The target is a galectin-3-like protein (isoform X1) from Rhinatrema bivittatum, possibly just one domain of it. The site is made of strands and loops near the two ends of its chain, and the binder is a 112-residue nanobody.

Target sequence: MADVQRSEYRKPLNLFMDHRIKITVVGELLVNSNRFSINLVKDDKNTALHFNPRIRDSRTIVCNTKIDGVWGQEEKQEDNVPFTSGQKFKIDIECEEDYFKVYVDGKHVVTYKARYKPMSDINFLTVTGDFTVTQASISRKY

Starting nanobody: EVQLVESGGGLVQAGGSLRLSCVASGIGASLDFMAWYRQPPGNERDWVATIFDDRTRYADSVKGRFTVSRDNAKNTLYLQMNSLEPEDTATYYCWDFNKDIWGQGTLVTVSS

Predicted complex (target, then binder):
Amino acid sequence: MADVQRSEYRKPLNLFMDHRIKITVVGELLVNSNRFSINLVKDDKNTALHFNPRIRDSRTIVCNTKIDGVWGQEEKQEDNVPFTSGQKFKIDIECEEDYFKVYVDGKHVVTYKARYKPMSDINFLTVTGDFTVTQASISRKY
Amino acid sequence: EVQLVESGGGLVQAGGSLRLSCVASGIGASLDFMAWYRQPPGNERDWVATIFDDRTRYADSVKGRFTVSRDNAKNTLYLQMNSLEPEDTATYYCWDFNKDIWGQGTLVTVSS
Repeated sequence: MADVQRSEYRKPLNLFMDHRIKITVVGELLVNSNRFSINLVKDDKNTALHFNPRIRDSRTIVCNTKIDGVWGQEEKQEDNVPFTSGQKFKIDIECEEDYFKVYVDGKHVVTYKARYKPMSDINFLTVTGDFTVTQASISRKY
Repeated sequence: EVQLVESGGGLVQAGGSLRLSCVASGIGASLDFMAWYRQPPGNERDWVATIFDDRTRYADSVKGRFTVSRDNAKNTLYLQMNSLEPEDTATYYCWDFNKDIWGQGTLVTVSS
């Protein structure tokens, strides 16, 4: 019962989503951070992008998708994990027709092929775990 | 600091029309990613309409009756409400997604 998320940021996207937007999340990692996730969610059973940096236990970024309550195969990356506890980061998620591209402080980190379509069904941005959000915004891609 | 101020609410008969305004003011004010919400008496805020990059989206309950638009020269967002029904009675709010700020709301009462 102590697995309840201790800090959760949630911002409704209210149908702003399409394949040409960029989502920007600015915030900072707590001191001694373990992990956090940025999620693009339709509802409780459907997560289009689960972007999950893991820092202390392993230095990996795990990405996944949940469809109808079922998580798919994890995609793991171990050699480019640009997160340091106690520091601020700007995280950009570029939505493309067939994939998400994630950048941290302007440097590309992950390209993740979209398994859940259409992206216009994404209703919420959530951020959970050891990351404190100071700003979440959207802009138009070129 | 950006502020949003709604106006144009009031009492209207069912079947009537009303246009709401939301004026954005202050340094950094913009209407790039805006939405209208409403809060019926005793209920939670419900999404009504979104405007983004000349695209608009509407809740099913208002589609065909409500139109969102904006005038960037006046920093004003509009909600044109036609064929009003008593269930449209609510306090209407505009919301700036990127700045996460709300206006104070304007009350619309639709009499049967």

Every structure and effect described here is computed, with nothing measured in the lab. Numbering is sequential along each chain, not an antibody scheme. Residues mentioned from 11–21 and 136–140 are the target's, and those from 33–100 are the binder's. Each mutant is compared with the parent sequence, meaning the best design so far.

## Mutant 1

As a result of F52→E in CDR2, with F97→Y and D100→S in CDR3, predicted affinity drops. No reliable pose emerges. In the parent, F52 lies against F16 and I21, F97 spans K11, L13, F16, S137 and I138, and D100 has no stable partner. A charge facing two hydrophobic residues is a plausible cost, though nothing isolates it.

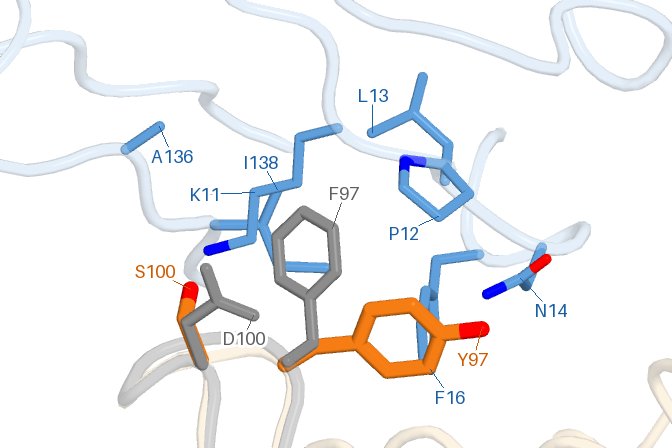
F97→Y and D100→S overlaid on the parent's pose near K11, F16 and I138, with old side chains gray, new ones orange and target residues blue. Only one of the repeated predictions is pictured each time, with dashes for its possible hydrogen bonds; the text counts only contacts that most of the models share.

## Mutant 2

Combining R57→W in CDR2 with F97→M strongly disfavors modelled binding. The complex is too uncertain to read. Tryptophan may be unable to reproduce R57's hydrogen bonds to the L15 and M17 backbone, while methionine lacks F97's flat ring. Either could be responsible.

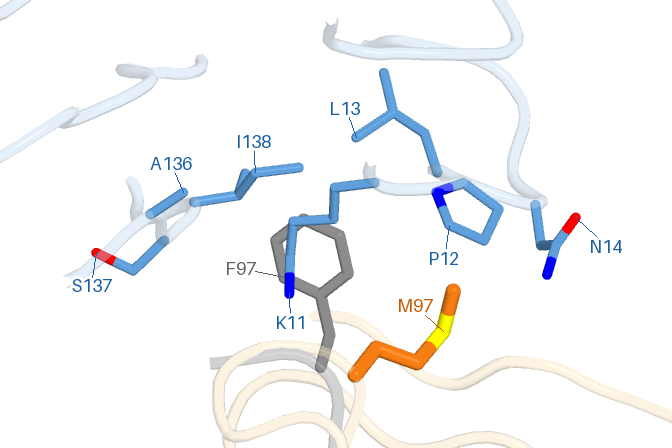
F97→M beside target K11, L13 and I138.

## Mutant 3

The I51→L, N98→T mutant is predicted to be a much worse binder than the parent. It has no dependable pose. I51 in CDR2 only grazes F16, whereas N98 in CDR3 rests on S137 and I138 and hydrogen-bonds to the I138 backbone. Threonine may fall short of that bond, although leucine could also disturb CDR2.

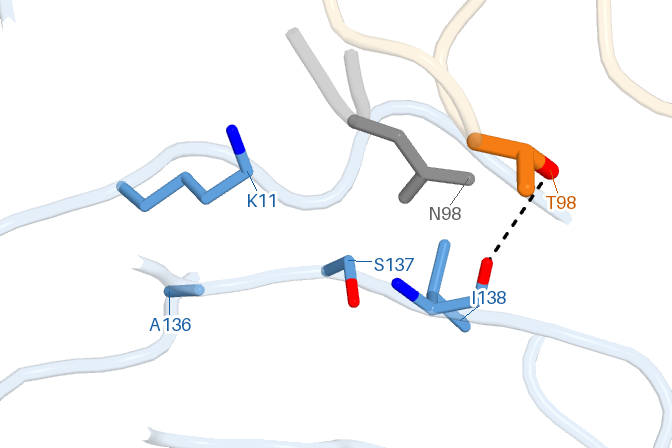
N98→T beside target S137 and I138.

## Mutant 4

With F33→L in CDR1, D53→Y in CDR2 and F97→Y, computed affinity rises. L33 keeps F16 but gives up I138 and S139. Y53 still lies against R140, and the salt bridge passes from D53 to neighboring D54. Y97 retains its backbone hydrogen bond to K11, trades L13 and S137 for P12, and adds a hydrogen bond to the P12 backbone.

The credit can't be divided, but F97→Y was also in mutant 1, so its setting evidently matters. All three substitutions enter the parent sequence.

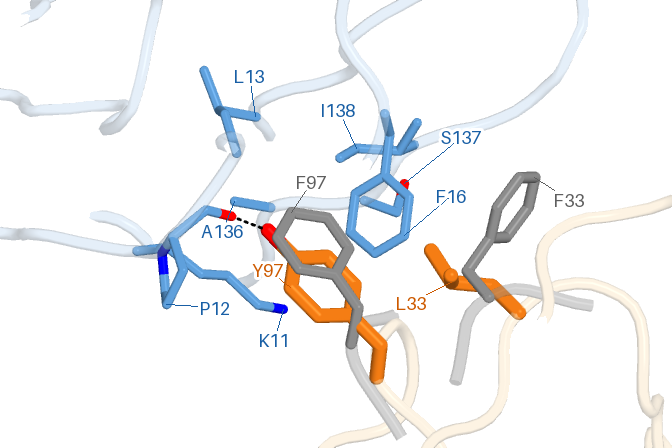
F97→Y and F33→L among target K11, P12, F16 and I138.

## Mutant 5

Making Y53→F, D54→Y and Y97→W together heavily disfavors predicted binding. Residues 53 and 54 both touch R140, but the salt bridge is gone. W97 keeps both hydrogen bonds and picks up L13 and S137 while leaving F16. The missing charge pair or the bulkier ring could outweigh those additions.

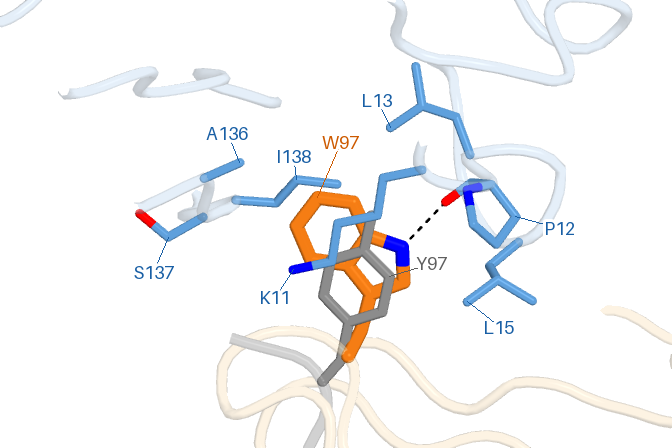
Y97→W near target K11, P12, L13 and I138.

## Mutant 6

The N98→Q mutant looks like a far weaker binder than the parent in the model. No convincing complex forms. Glutamine offers the same amide one carbon further out, which suggests that the fit against S137 and the I138 backbone depends on asparagine's exact reach.

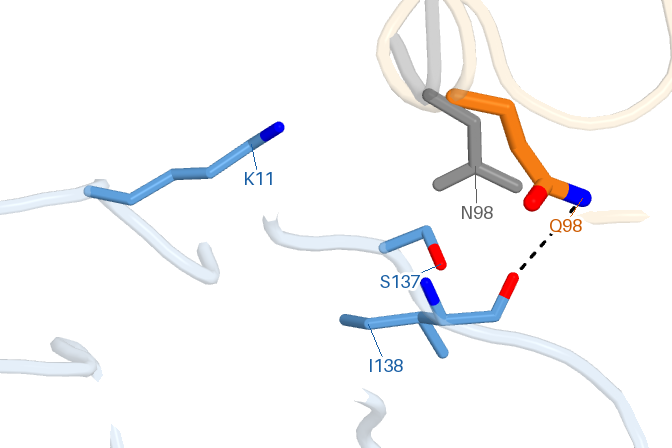
N98→Q next to target K11, S137 and I138.

## Mutant 7

As a result of L33→I, predicted affinity increases. Leucine touches only F16, while isoleucine reaches both F16 and I138, and W95 in CDR3 now meets K11 and P12. Branching closer to the backbone probably suits the space between these two hydrophobic target residues. I33 is carried forward.

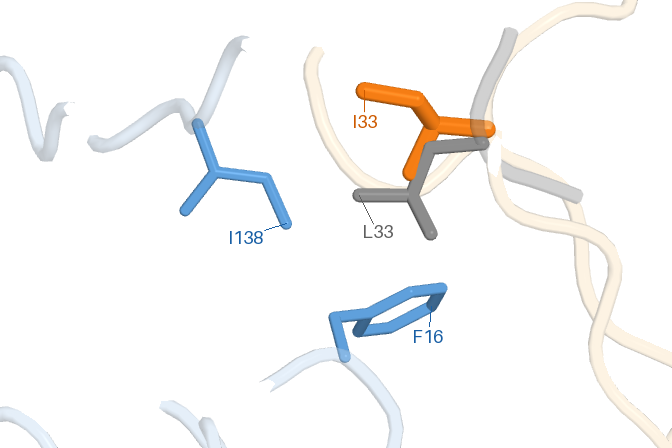
L33→I with target F16 and I138.

## Mutant 8

Pairing N98→Q with D100→A sharply disfavors computed binding. Again the pose is unresolved. D100 merely brushes K11, and removing its charge doesn't rescue the glutamine, which is probably the main cause given mutant 6.

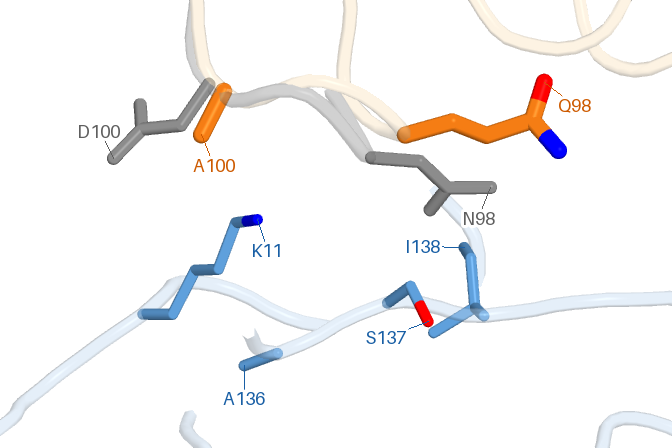
N98→Q and D100→A overlaid on the parent's pose near target K11, S137 and I138.

## Mutant 9

The Y53→I, D54→G mutant is expected to bind much less well than the parent. I53 still touches R140, but glycine can't keep D54's salt bridge, and the binder's R55 ends up near the equally positive R140. R57 also loses its hydrogen bonds to the N14 and L15 backbone, so CDR2 may be shifting more widely.

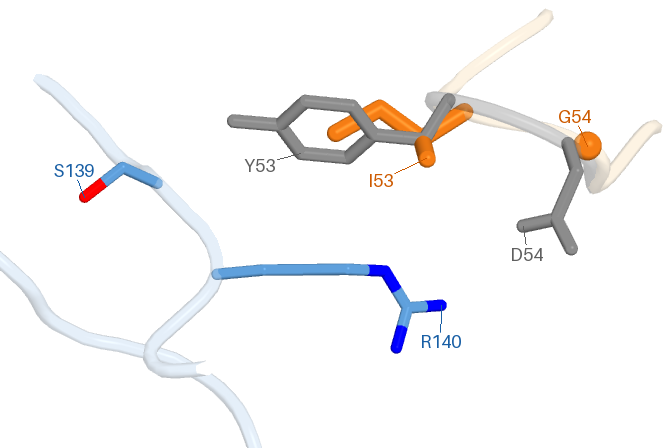
Y53→I and D54→G facing target S139 and R140.

## Mutant 10

After F52→A and Y97→H, modelled affinity falls. Alanine abandons all of F52's contacts with F16, I21 and I138. Histidine preserves the hydrogen bonds to K11 and P12 but no longer reaches F16. Both substitutions uncover F16, which likely explains the loss.

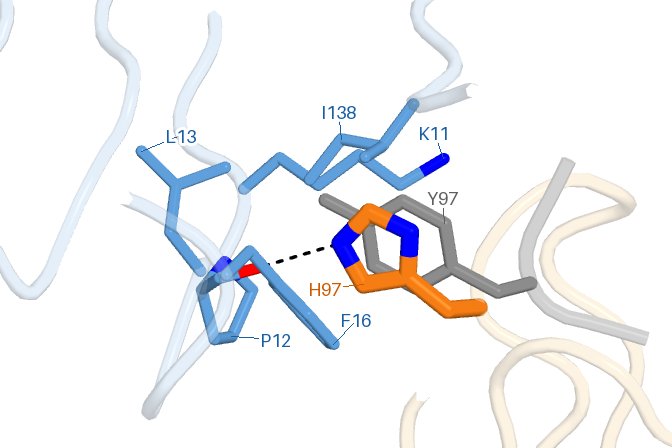
Y97→H near target K11, P12, F16 and I138.

## Mutant 11

T50→P with R57→N, both in CDR2, favors predicted binding. Proline sits against L15 and F16 as threonine did. N57 surrenders arginine's hydrogen bonds to N14 and L15 and only skims D18. Meanwhile F52 gains H19 and R140, and R55 exchanges its D18 salt bridge for contact with H19.

The benefit may come from the loop settling differently, but neither substitution is tested alone. Both join the parent sequence.

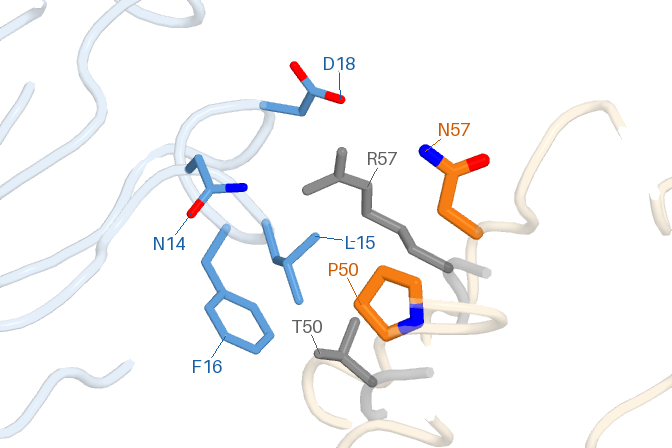
T50→P and R57→N along target N14, L15, F16 and D18.

## Mutant 12

The F52→L, Y53→T, D54→R mutant looks considerably worse than the parent in the prediction. L52 holds F16 and R140 but lets go of H19, I21 and S139. T53 hardly reaches R140, where tyrosine covered both it and S139. D54 was by now only marginally involved, and R54 finds no partner. Losing two rings is the likely problem.

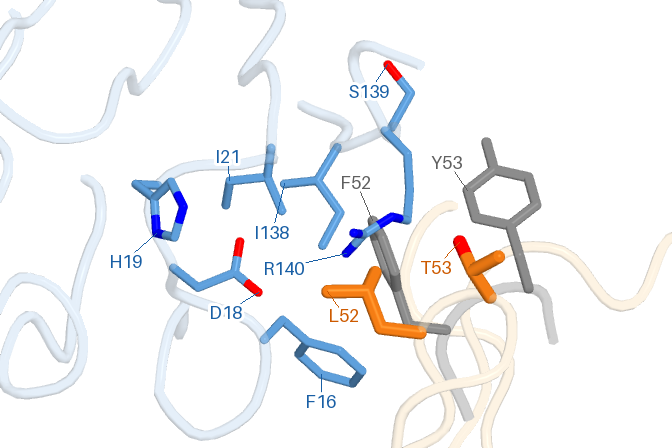
F52→L and Y53→T near target F16, H19, I21 and R140.

## Mutant 13

As a result of Y53→L, much predicted affinity is lost. Leucine keeps R140 but not S139. F52 and R55 both leave H19, and N98 loses a backbone hydrogen bond to K11. R55 regains D18 but sits near the positive R20 and R140. Tyrosine's flat ring, well suited to lying along arginine, seems to steady the surrounding interface.

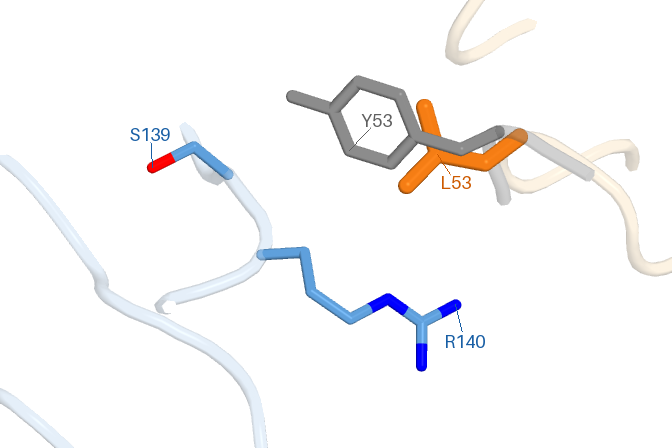
Y53→L beside target S139 and R140.

## Mutant 14

Y53→D together with N57→D disfavors modelled binding. D53 scarcely touches R140 and doesn't recover the salt bridge it had in the starting design. D57 drops the faint contact with D18, perhaps through repulsion, and F52 and R55 again leave H19. The contacts don't explain why this costs less than leucine at 53.

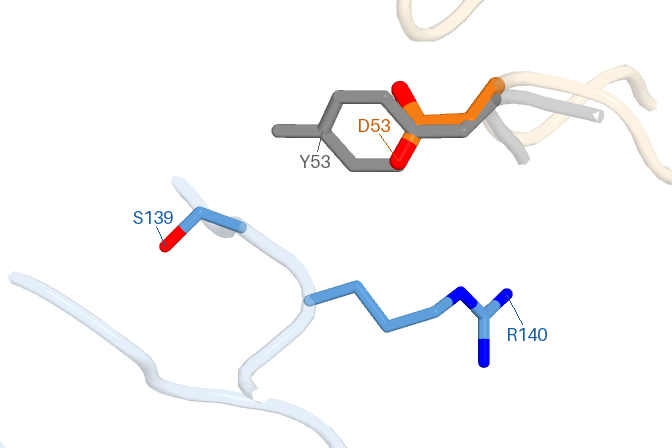
Y53→D beside target S139 and R140.

## Mutant 15

The Y97→E mutant is computed to be a far poorer binder than the parent. It yields no trustworthy pose. Glutamate might seem a good partner for K11, but tyrosine also covers P12, F16 and I138, and a carboxylate probably can't replace a ring on that nonpolar surface.

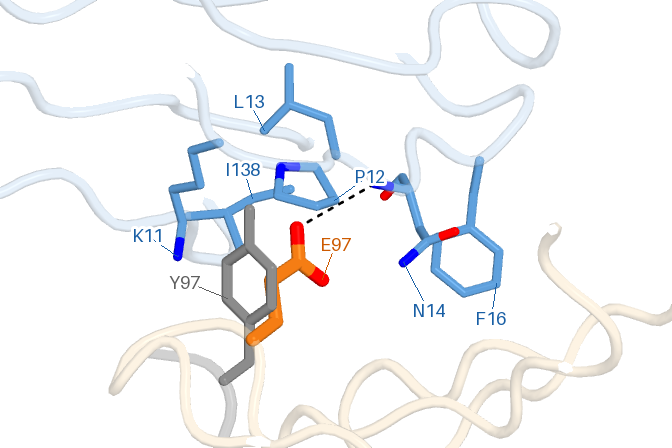
Y97→E among target K11, P12, F16 and I138.

## Mutant 16

With F52→V, expected affinity drops steeply. Valine retains F16 alone, losing H19, I21, S139 and R140. New W95 contacts with P12 and F16 don't compensate. Hydrophobicity by itself appears insufficient here, and the ring's reach is probably what counts.

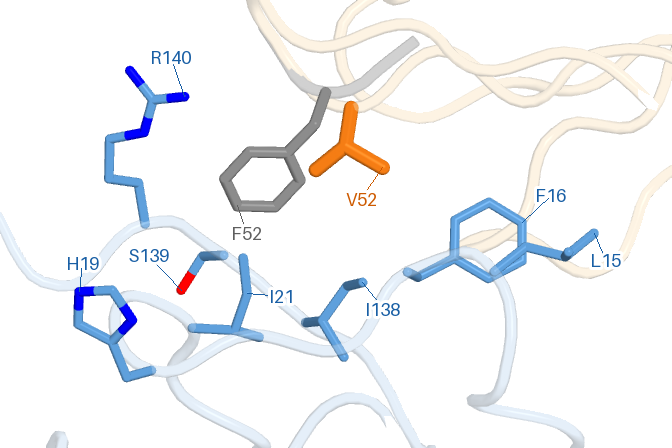
F52→V near target F16, H19, I21 and R140.

## What this target wants

The best design is mutant 11, which has a confidently modelled interface and is predicted to bind far better than the starting nanobody. It carries F33→I, T50→P, D53→Y, R57→N and F97→Y.

Final sequence: EVQLVESGGGLVQAGGSLRLSCVASGIGASLDIMAWYRQPPGNERDWVAPIFYDRTNYADSVKGRFTVSRDNAKNTLYLQMNSLEPEDTATYYCWDYNKDIWGQGTLVTVSS

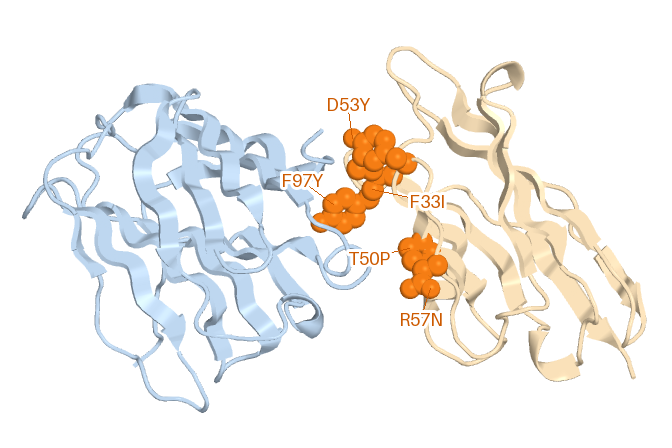
The final complex, with the target pale blue, the binder pale orange and side chains that differ from the start as orange spheres.

The predictions favor surrounding the target's F16 with nonpolar side chains, supplied by I33, P50, F52 and Y97, while framework Y37 and W47 cover L15. At 33, isoleucine is preferred to leucine and also reaches I138. In CDR2, they favor phenylalanine at 52, spanning F16, H19, I21 and R140, and tyrosine at 53 against S139 and R140. P50 and N57 are supported only as a pair.

In CDR3, they favor tyrosine at 97 and asparagine at 98, which hydrogen-bond to the target backbone at K11, P12 and I138. Salt bridges look less essential, since the final interface has none. On this evidence, avoid smaller aliphatic residues at 52 or 53, glutamate at 97, and lengthening 98 to glutamine.